Reading a nanobody interface with a cupin protein

The starting design is a nanobody (VHH) of 114 residues, set against a cupin domain-containing protein from Actinomycetota. The target sequence may be one domain of that protein.

Starting design: QVQLVETGGGLVQPGGSLRLSCTASGFPLSLLNTTWYRQAPGKQRELVAVISSGDGKTNYTDSVRGRFTISRDNTKNMVYLQMNSLKPEDTAVYYCNVDFGNSWGQGTQVTVSS

Target: MSPVVPIAARRRHETPAGVMTTLASPTLGATTRLSLWEVAMAAGASGPLHTIDSEQIWTLFEGEIAITVGERREVLRPGDTLAVAGGVGRQVQATTDARLLVCGNGDAVASVPGQPTPLGTPPWIA

Predicted starting complex, target first:
């Protein structure tokens, strides 16, 4: 069995905020800790305000996004990379069609700020 | 846009039971985590229960644990919230949503009163 995850094997989840495509995760390519996925957002799309309980790295390939992390707003252009700490609220808005890669822990747990019960691990991360 | 429809609400006495249903046309609920929320008048929307898309693991807010059960029927594309031992404080409009859902349906009213 080849350890390579070919493009055809990528796992895709369409969400109201955008299309999430898993490149590798504990359930796709048998990683032990990390997940890597692509996010595609249409111009004007916005994700929800949420937290993730562990660190993520965000790298933008195409387009432009604004990400609010805590009280800071950062604009990413192609090639920009941002590290987002665990536990901090974040919300992403695409100002253009945008494509980005995100890396984080495969067991990451998402929550809604102010809600004590977590949402669980997003299926594109798991 | 994923459009979700909640049904099954009603008026019930304390200690009674209701089963709420959540469905979506053209979208398999098994693909994303599905969450029930509730909102009482003048209060913030509260997450009540979640069921995971893959393994079907469930979690609940403390005030309903042991009384409410979330479940999924993939054949019918339905997610349910079985509510037992209902209390007046469970009175609210109940909504379902999915991961990264950015819109809300009308919800279904649950009223628990003697």
């Amino acid at each position: 069995m080849s350890p390579v995850v070919p493009i055809a094997a990528r796992r895709r989840h369409e969400t109201p905020a955008g299309v999430m495509t898993t490149l590798a995760s504990p359930t796709l390519g048998a990683t032990t800790r990390l997940s890597l996925w692509e996010v595609a957002m249409a111009a004007g799309a916005s994700g929800p305000l949420h937290t993730i309980d562990s660190e993520q790295i965000w790298t933008l390939f195409e387009g432009e996004i604004a990400i609010t992390v805590g009280e800071r707003r950062e604009v990413l252009r192609p090639g920009d990379t941002l590290a987002v700490a665990g536990g901090v609220g974040r919300q992403v808005q695409a100002t253009t069609d945008a494509r980005l890669l995100v890396c984080g822990n495969g067991d990451a747990v998402a929550s809604v700020p102010g809600q004590p019960t977590p949402l669980g691990t997003p299926p594109w991360i798991a | 846009q994923v459009q979700l429809v909640e049904t099954g609400g009603g008026l019930v006495q304390p200690g009674g039971s209701l089963r709420l249903s959540c469905t979506a046309s053209g979208f398999p609920l098994s693909l994303l985590n599905t969450t029930w929320y509730r909102q009482a008048p003048g209060k913030q929307r509260e997450l009540v229960a979640v069921i995971s898309s893959g393994d079907g693991k469930t979690n609940y807010t403390d005030s309903v644990r042991g009384r409410f059960t979330i479940s999924r029927d993939n054949t019918k594309n339905m997610v349910y919230l079985q509510m037992n031992s209902l209390k007046p404080e469970d009175t609210a409009v109940y909504y379902c949503n999915v991961d990264f859902g950015n819109s809300w349906g009308q919800g279904t009213q649950v009223t628990v009163s003697s």

Numbering runs sequentially along each chain, without an antibody scheme. The structures are generated by a model, and every effect on binding is predicted from them rather than measured.

The binder's framework and CDR2 lie along a target loop: R45, L47, Y60 and T61 hydrogen-bond through their backbones to target Q115 or T117, while binder L47 and V50 rest against target L119. In CDR1, L32 meets target H13 and N33 bonds to the backbone of target T121. In CDR3, F100 sits among target A17, M20, P48, H50 and W124. Each mutant is made from the best design so far, called the reference, and compared with it.

Problem: What does N33Q, which lengthens an amide side chain in CDR1, do to predicted affinity?

Solution: Predicted affinity falls. Glutamine trades the hydrogen bond to the backbone of target T121 for one to that of L119, and leans on target L119 and P123. Although some contacts form elsewhere, binder D99 loses target W124, and F100 loses target A17 and M20. The extra reach may unsettle the fit of CDR3.

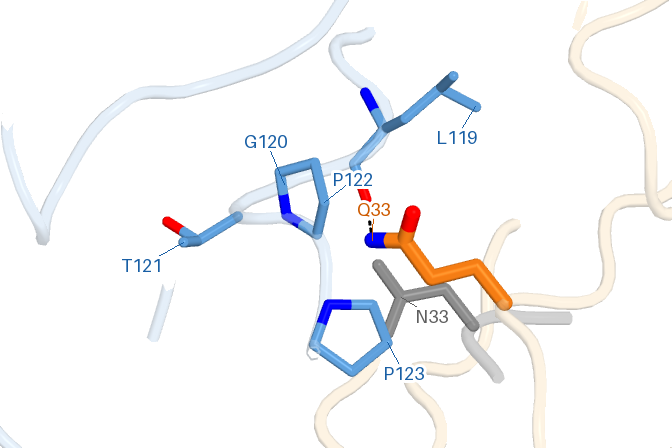
N33Q, with the old side chain in gray, the new one in orange and target L119 through P123 in blue. Throughout, dashed lines are the polar contacts of just the one model drawn; the text follows the consensus of the predictions, so the two can differ.

Problem: How does L32N, a polar replacement of similar size in CDR1, compare?

Solution: It scores below the reference. Leucine rests on target H13, whereas asparagine only grazes target E14 and P123, and binder F100 loses target A17. An amide probably makes a poor substitute for leucine's nonpolar surface.

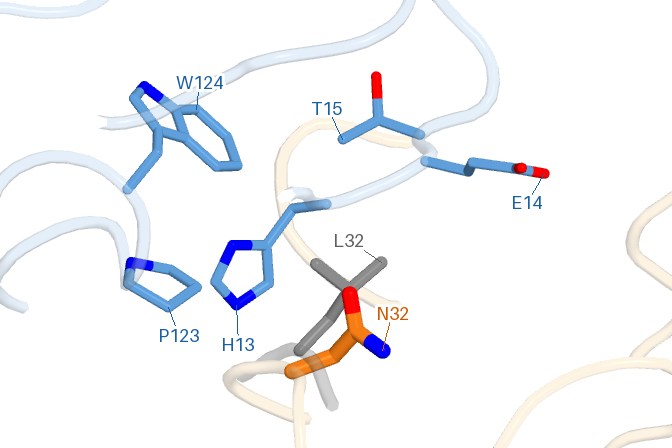
L32N beside target H13, E14, T15, P123 and W124.

Problem: What happens when D99G removes a side chain from CDR3?

Solution: Predicted binding is much weaker. Aspartate lies against target W124, but the mutant cannot be placed reliably, so its contacts are unknown. Glycine's flexibility may loosen the loop that presents binder F100.

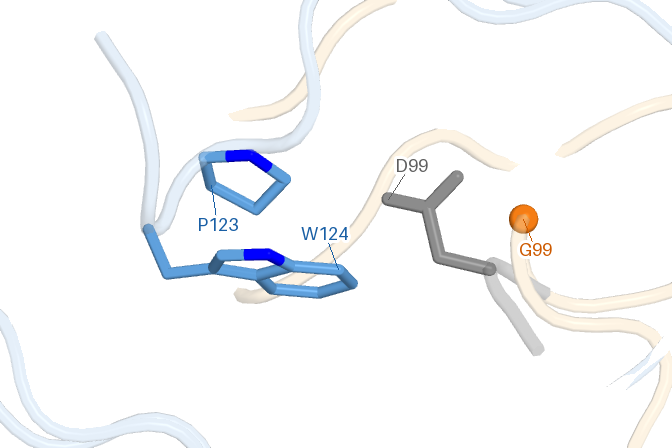
D99G laid onto the reference pose, near target P123 and W124.

Problem: F100T exchanges an aromatic ring in CDR3 for a small polar group. What follows?

Solution: Predicted affinity is about unchanged, and the reference stays. The binder takes a different pose, with threonine against target R12 and E14, away from the residues that surround phenylalanine. The tie therefore compares different arrangements and says little about the ring's worth in the original one.

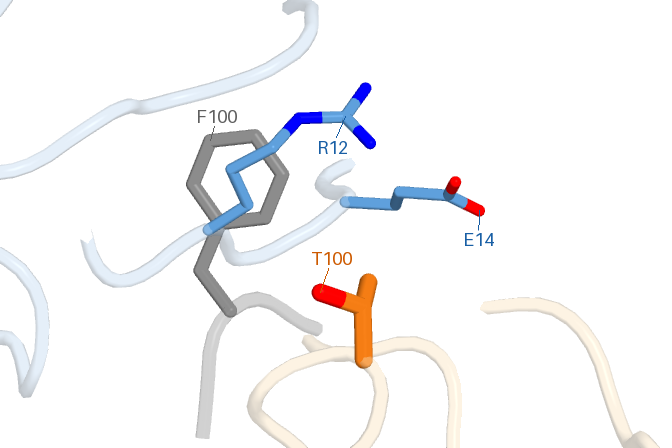
F100T near target R12 and E14, with the earlier binder laid onto the new pose.

Problem: How does L31K, which brings a positive charge to CDR1, fare?

Solution: Predicted affinity rises, and this mutant becomes the reference. Leucine and lysine both merely brush target H13 and P123, so the contacts do not explain the gain. Lysine may better suit a position at the watery edge of the interface.

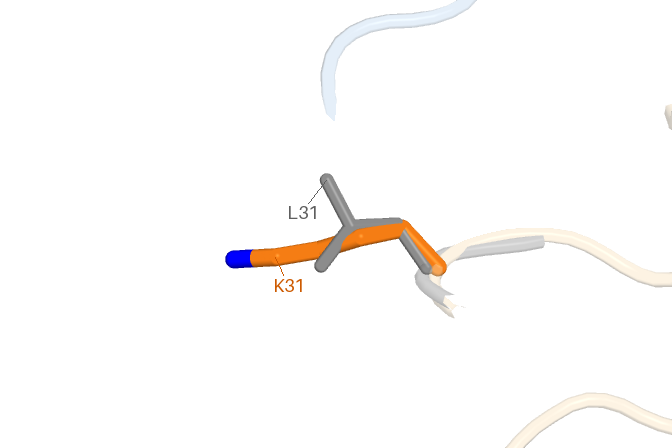
L31K, with no target residue near enough to draw.

Problem: What does K31V, placing a short nonpolar branch at the same position, do?

Solution: Predicted affinity is lower, so K31 is kept. Valine has the same faint contact with target H13 and P123 as lysine. The result fits a preference for a charged or polar residue here, though no particular interaction accounts for it.

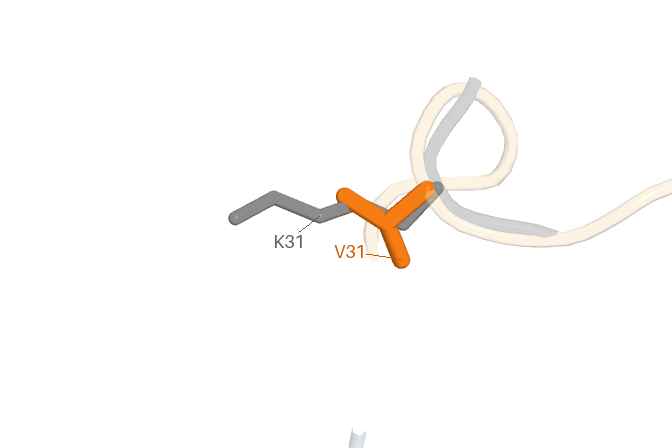
K31V, with no target residue within drawing range.

Problem: V50Y puts a large aromatic side chain in CDR2. Which way does the prediction move?

Solution: Predicted affinity falls sharply. Valine simply touches target L119, while tyrosine also reaches target G120 and hydrogen-bonds to the L119 backbone. Binder N33, which bonds to that backbone in the current reference, loses its hold there. The added bulk seems to displace an existing interaction.

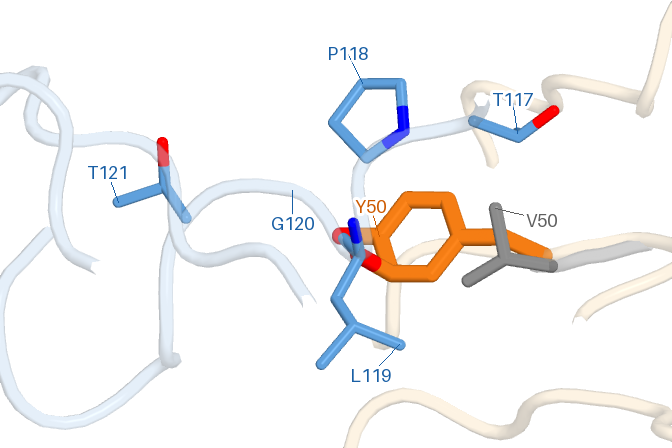
V50Y alongside target T117 through T121.

Problem: What comes of S30R, another positive charge in CDR1?

Solution: The mutant scores about level with the reference and is not carried forward. Neither serine nor arginine keeps a lasting contact with the target, which probably explains the indifference.

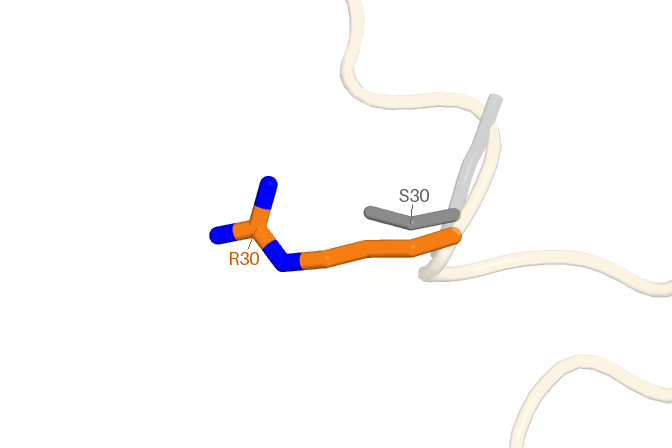
S30R, with no target residue close enough to show.

Problem: How does the calculation treat D99W, a bulky ring in place of an acid in CDR3?

Solution: It is strongly disfavored. In this reference, aspartate only skims target P16. Tryptophan presses against target P122 and W124, but binder V2 loses target P16. Together with the glycine mutant, this suggests that aspartate helps shape CDR3 in a way neither extreme of size reproduces.

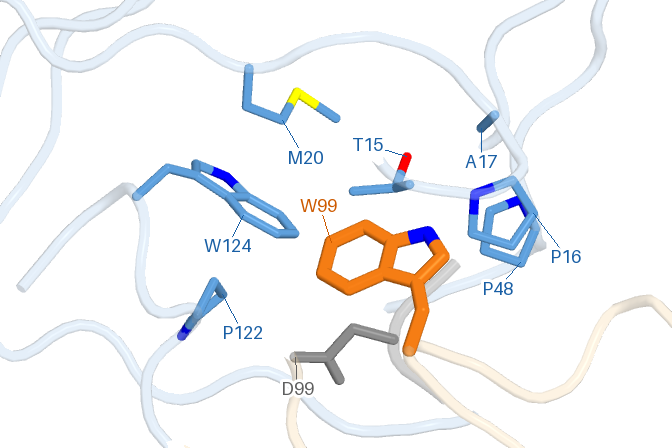
D99W among target residues including P16, P122 and W124.

Problem: What is the effect of L32T, a shorter, hydroxyl-bearing replacement in CDR1?

Solution: Predicted binding is far weaker. Leucine lies against target T15 in this reference, and the mutant yields no trustworthy pose. As with asparagine, a loss of nonpolar packing is a plausible cause.

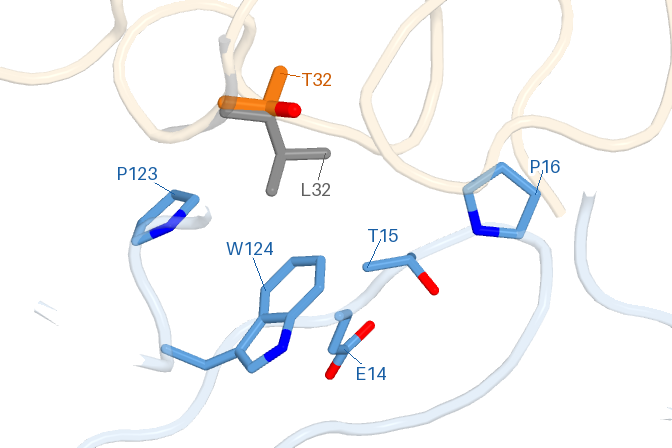
L32T near target E14, T15, P16, P123 and W124.

Problem: G101S adds a small polar side chain to CDR3. How does it compare?

Solution: Predicted affinity is much higher, and the new reference carries S101 along with K31. Glycine makes no consistent contact, whereas serine settles against target P16. Binder L32 gains target H13, and binder F100 gains target T15 and G18 while releasing H50. Serine may both fill a small gap and steady the loop, since its backbone has less freedom than glycine's.

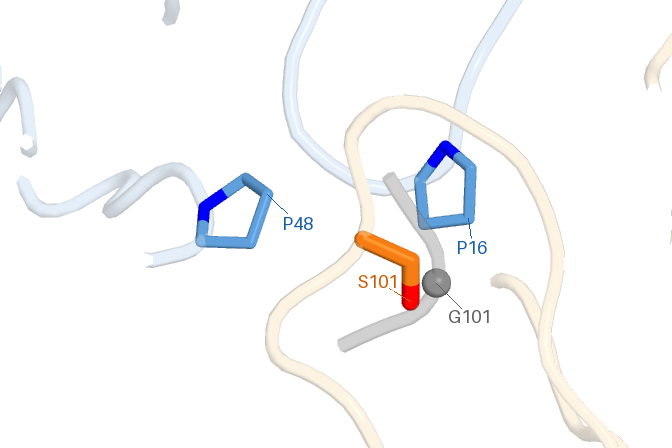
G101S beside target P16 and P48.

Problem: What happens when S101W enlarges that side chain to an indole?

Solution: The mutant scores far below the reference, so S101 stays. Serine fits against target P16, but with tryptophan the model finds no dependable placement. The space probably accepts only a small residue.

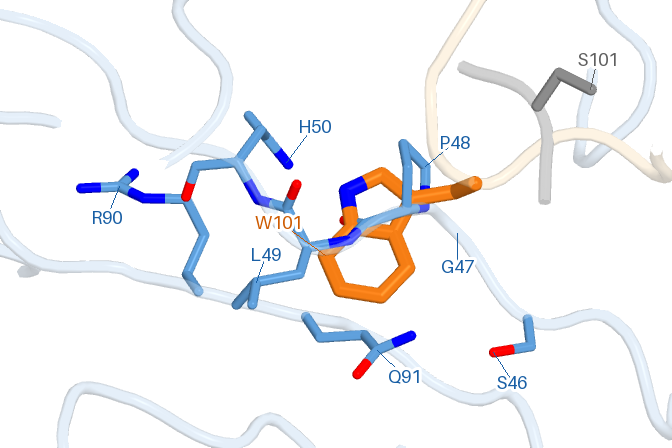
S101W laid onto the reference pose, near target S46 through H50, R90 and Q91.

Problem: L32F keeps this CDR1 position nonpolar and makes it aromatic. What results?

Solution: Predicted affinity falls steeply. Leucine now touches target H13, T15 and W124, of which phenylalanine keeps only H13. Binder T35 loses target L119, binder V98 loses target P16, and F100 trades target T15 for H50, A110 and L119. Shape appears to matter here as well as nonpolar character.

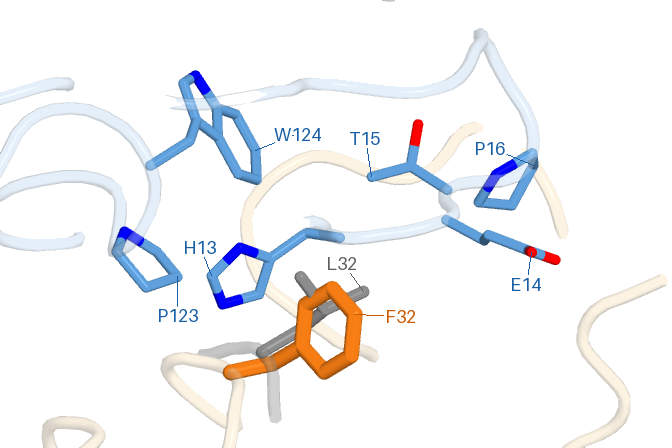
L32F with target H13 through P16, P123 and W124.

Problem: And how does L32Y, a ring with a hydroxyl, fare?

Solution: The calculation strongly disfavors it. The pose shifts, and tyrosine meets target V112 and L119 instead of leucine's partners H13, T15 and W124. Binder F100 picks up contacts, but V2, T35 and L47 lose target P16, L119 and Q115, respectively. The ring apparently cannot fit where leucine does.

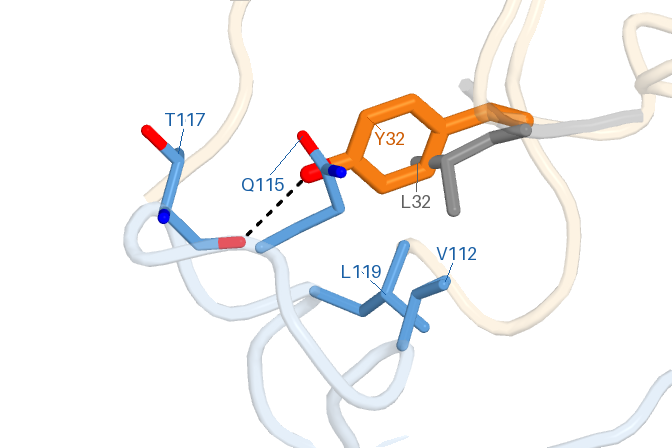
L32Y near target V112, Q115, T117 and L119, with the earlier binder laid onto the new pose.

Problem: What does N33F, exchanging an amide for a phenyl ring in CDR1, do?

Solution: Predicted affinity is much lower. Asparagine hydrogen-bonds to the backbone of target L119 and T121. Phenylalanine spreads along target L119 through P122, but its ring cannot make those bonds. Binder T35 and L47 also lose target L119, and L32 loses target H13. With the glutamine result, this points to a need for a polar group at asparagine's length.

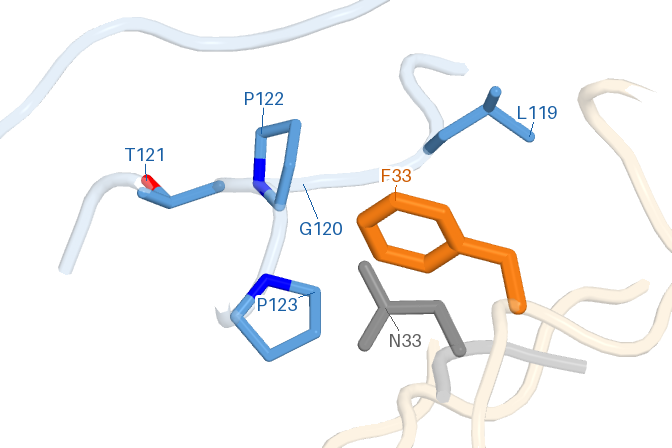
N33F along target L119 through P123.

Problem: S53I places a larger nonpolar side chain in CDR2. Where does it score?

Solution: It scores far below the reference. Serine hardly reaches target P123, while isoleucine sits against it. That added contact does not explain the drop, and it shows that closer packing alone is no promise of a better prediction.

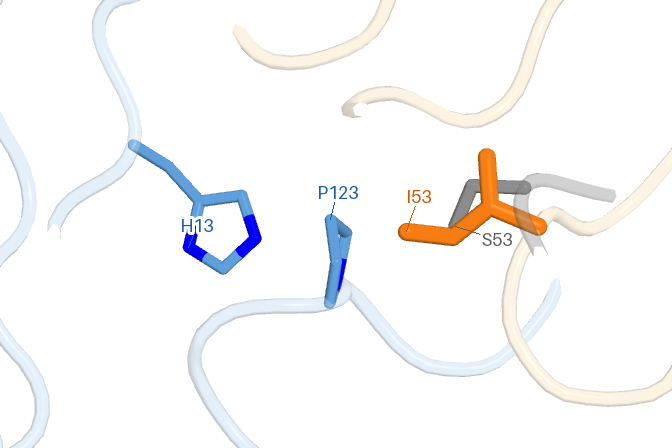
S53I near target H13 and P123.

Problem: What follows from F100R, a long, positively charged replacement in CDR3?

Solution: Predicted binding is much weaker, and no reliable pose emerges. Phenylalanine nestles among target T15, A17, G18, M20, M41, G47, P48, V92 and W124, with its backbone bonded to T15 and A17. This largely nonpolar pocket is probably a costly place for a charge.

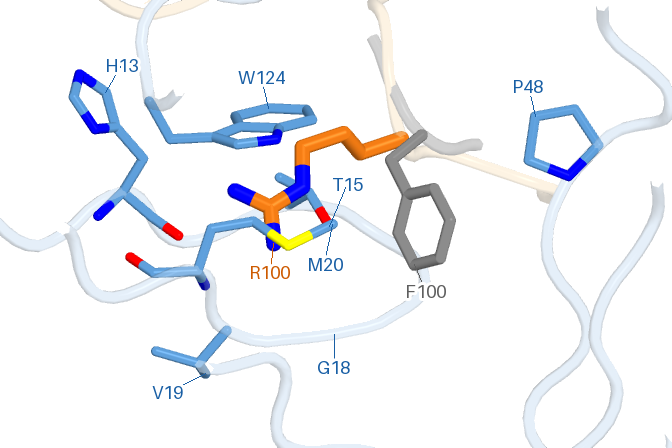
F100R laid onto the reference pose, near target residues including T15, G18, M20, P48 and W124.

The best design overall carries L31K and G101S. It scores far above the starting design, and its interface is predicted with confidence.

Final design: QVQLVETGGGLVQPGGSLRLSCTASGFPLSKLNTTWYRQAPGKQRELVAVISSGDGKTNYTDSVRGRFTISRDNTKNMVYLQMNSLKPEDTAVYYCNVDFSNSWGQGTQVTVSS

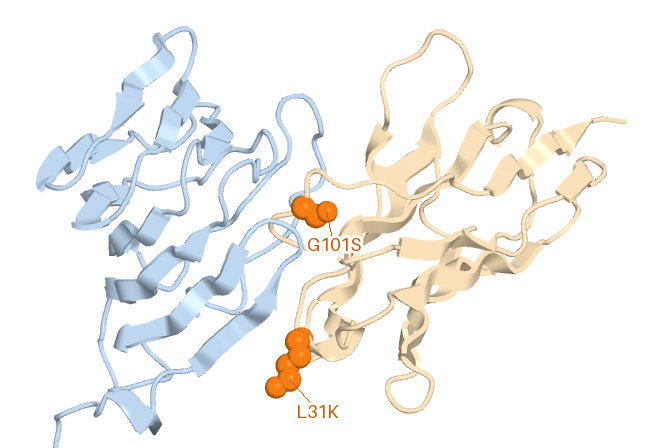
The whole final complex, with the target pale blue, the binder pale orange and the side chains from L31K and G101S as orange spheres.

Against this target, the predictions favor a CDR3 with phenylalanine at 100, in the pocket lined by target M20, M41, P48, V92 and W124, flanked by aspartate at 99 and a small serine at 101 against target P16. Threonine at 100 ties with an earlier reference, but in a different pose. In CDR1, they favor leucine's branched nonpolar shape at 32, asparagine's short amide at 33 for the backbone of target L119 and T121, and lysine at the peripheral position 31.

The target loop from Q115 to L119 is held by a compact valine at binder position 50 and by binder T35, R45, L47, N59, Y60 and T61, although replacements at these latter positions are untested. The predictions argue against aromatic bulk at binder positions 32, 33, 50, 99 and 101, polar residues at 32, a longer amide at 33, isoleucine at 53, glycine at 99 and arginine at 100. They favor side chains that fit the available space while leaving their neighbors' packing and hydrogen bonds largely in place.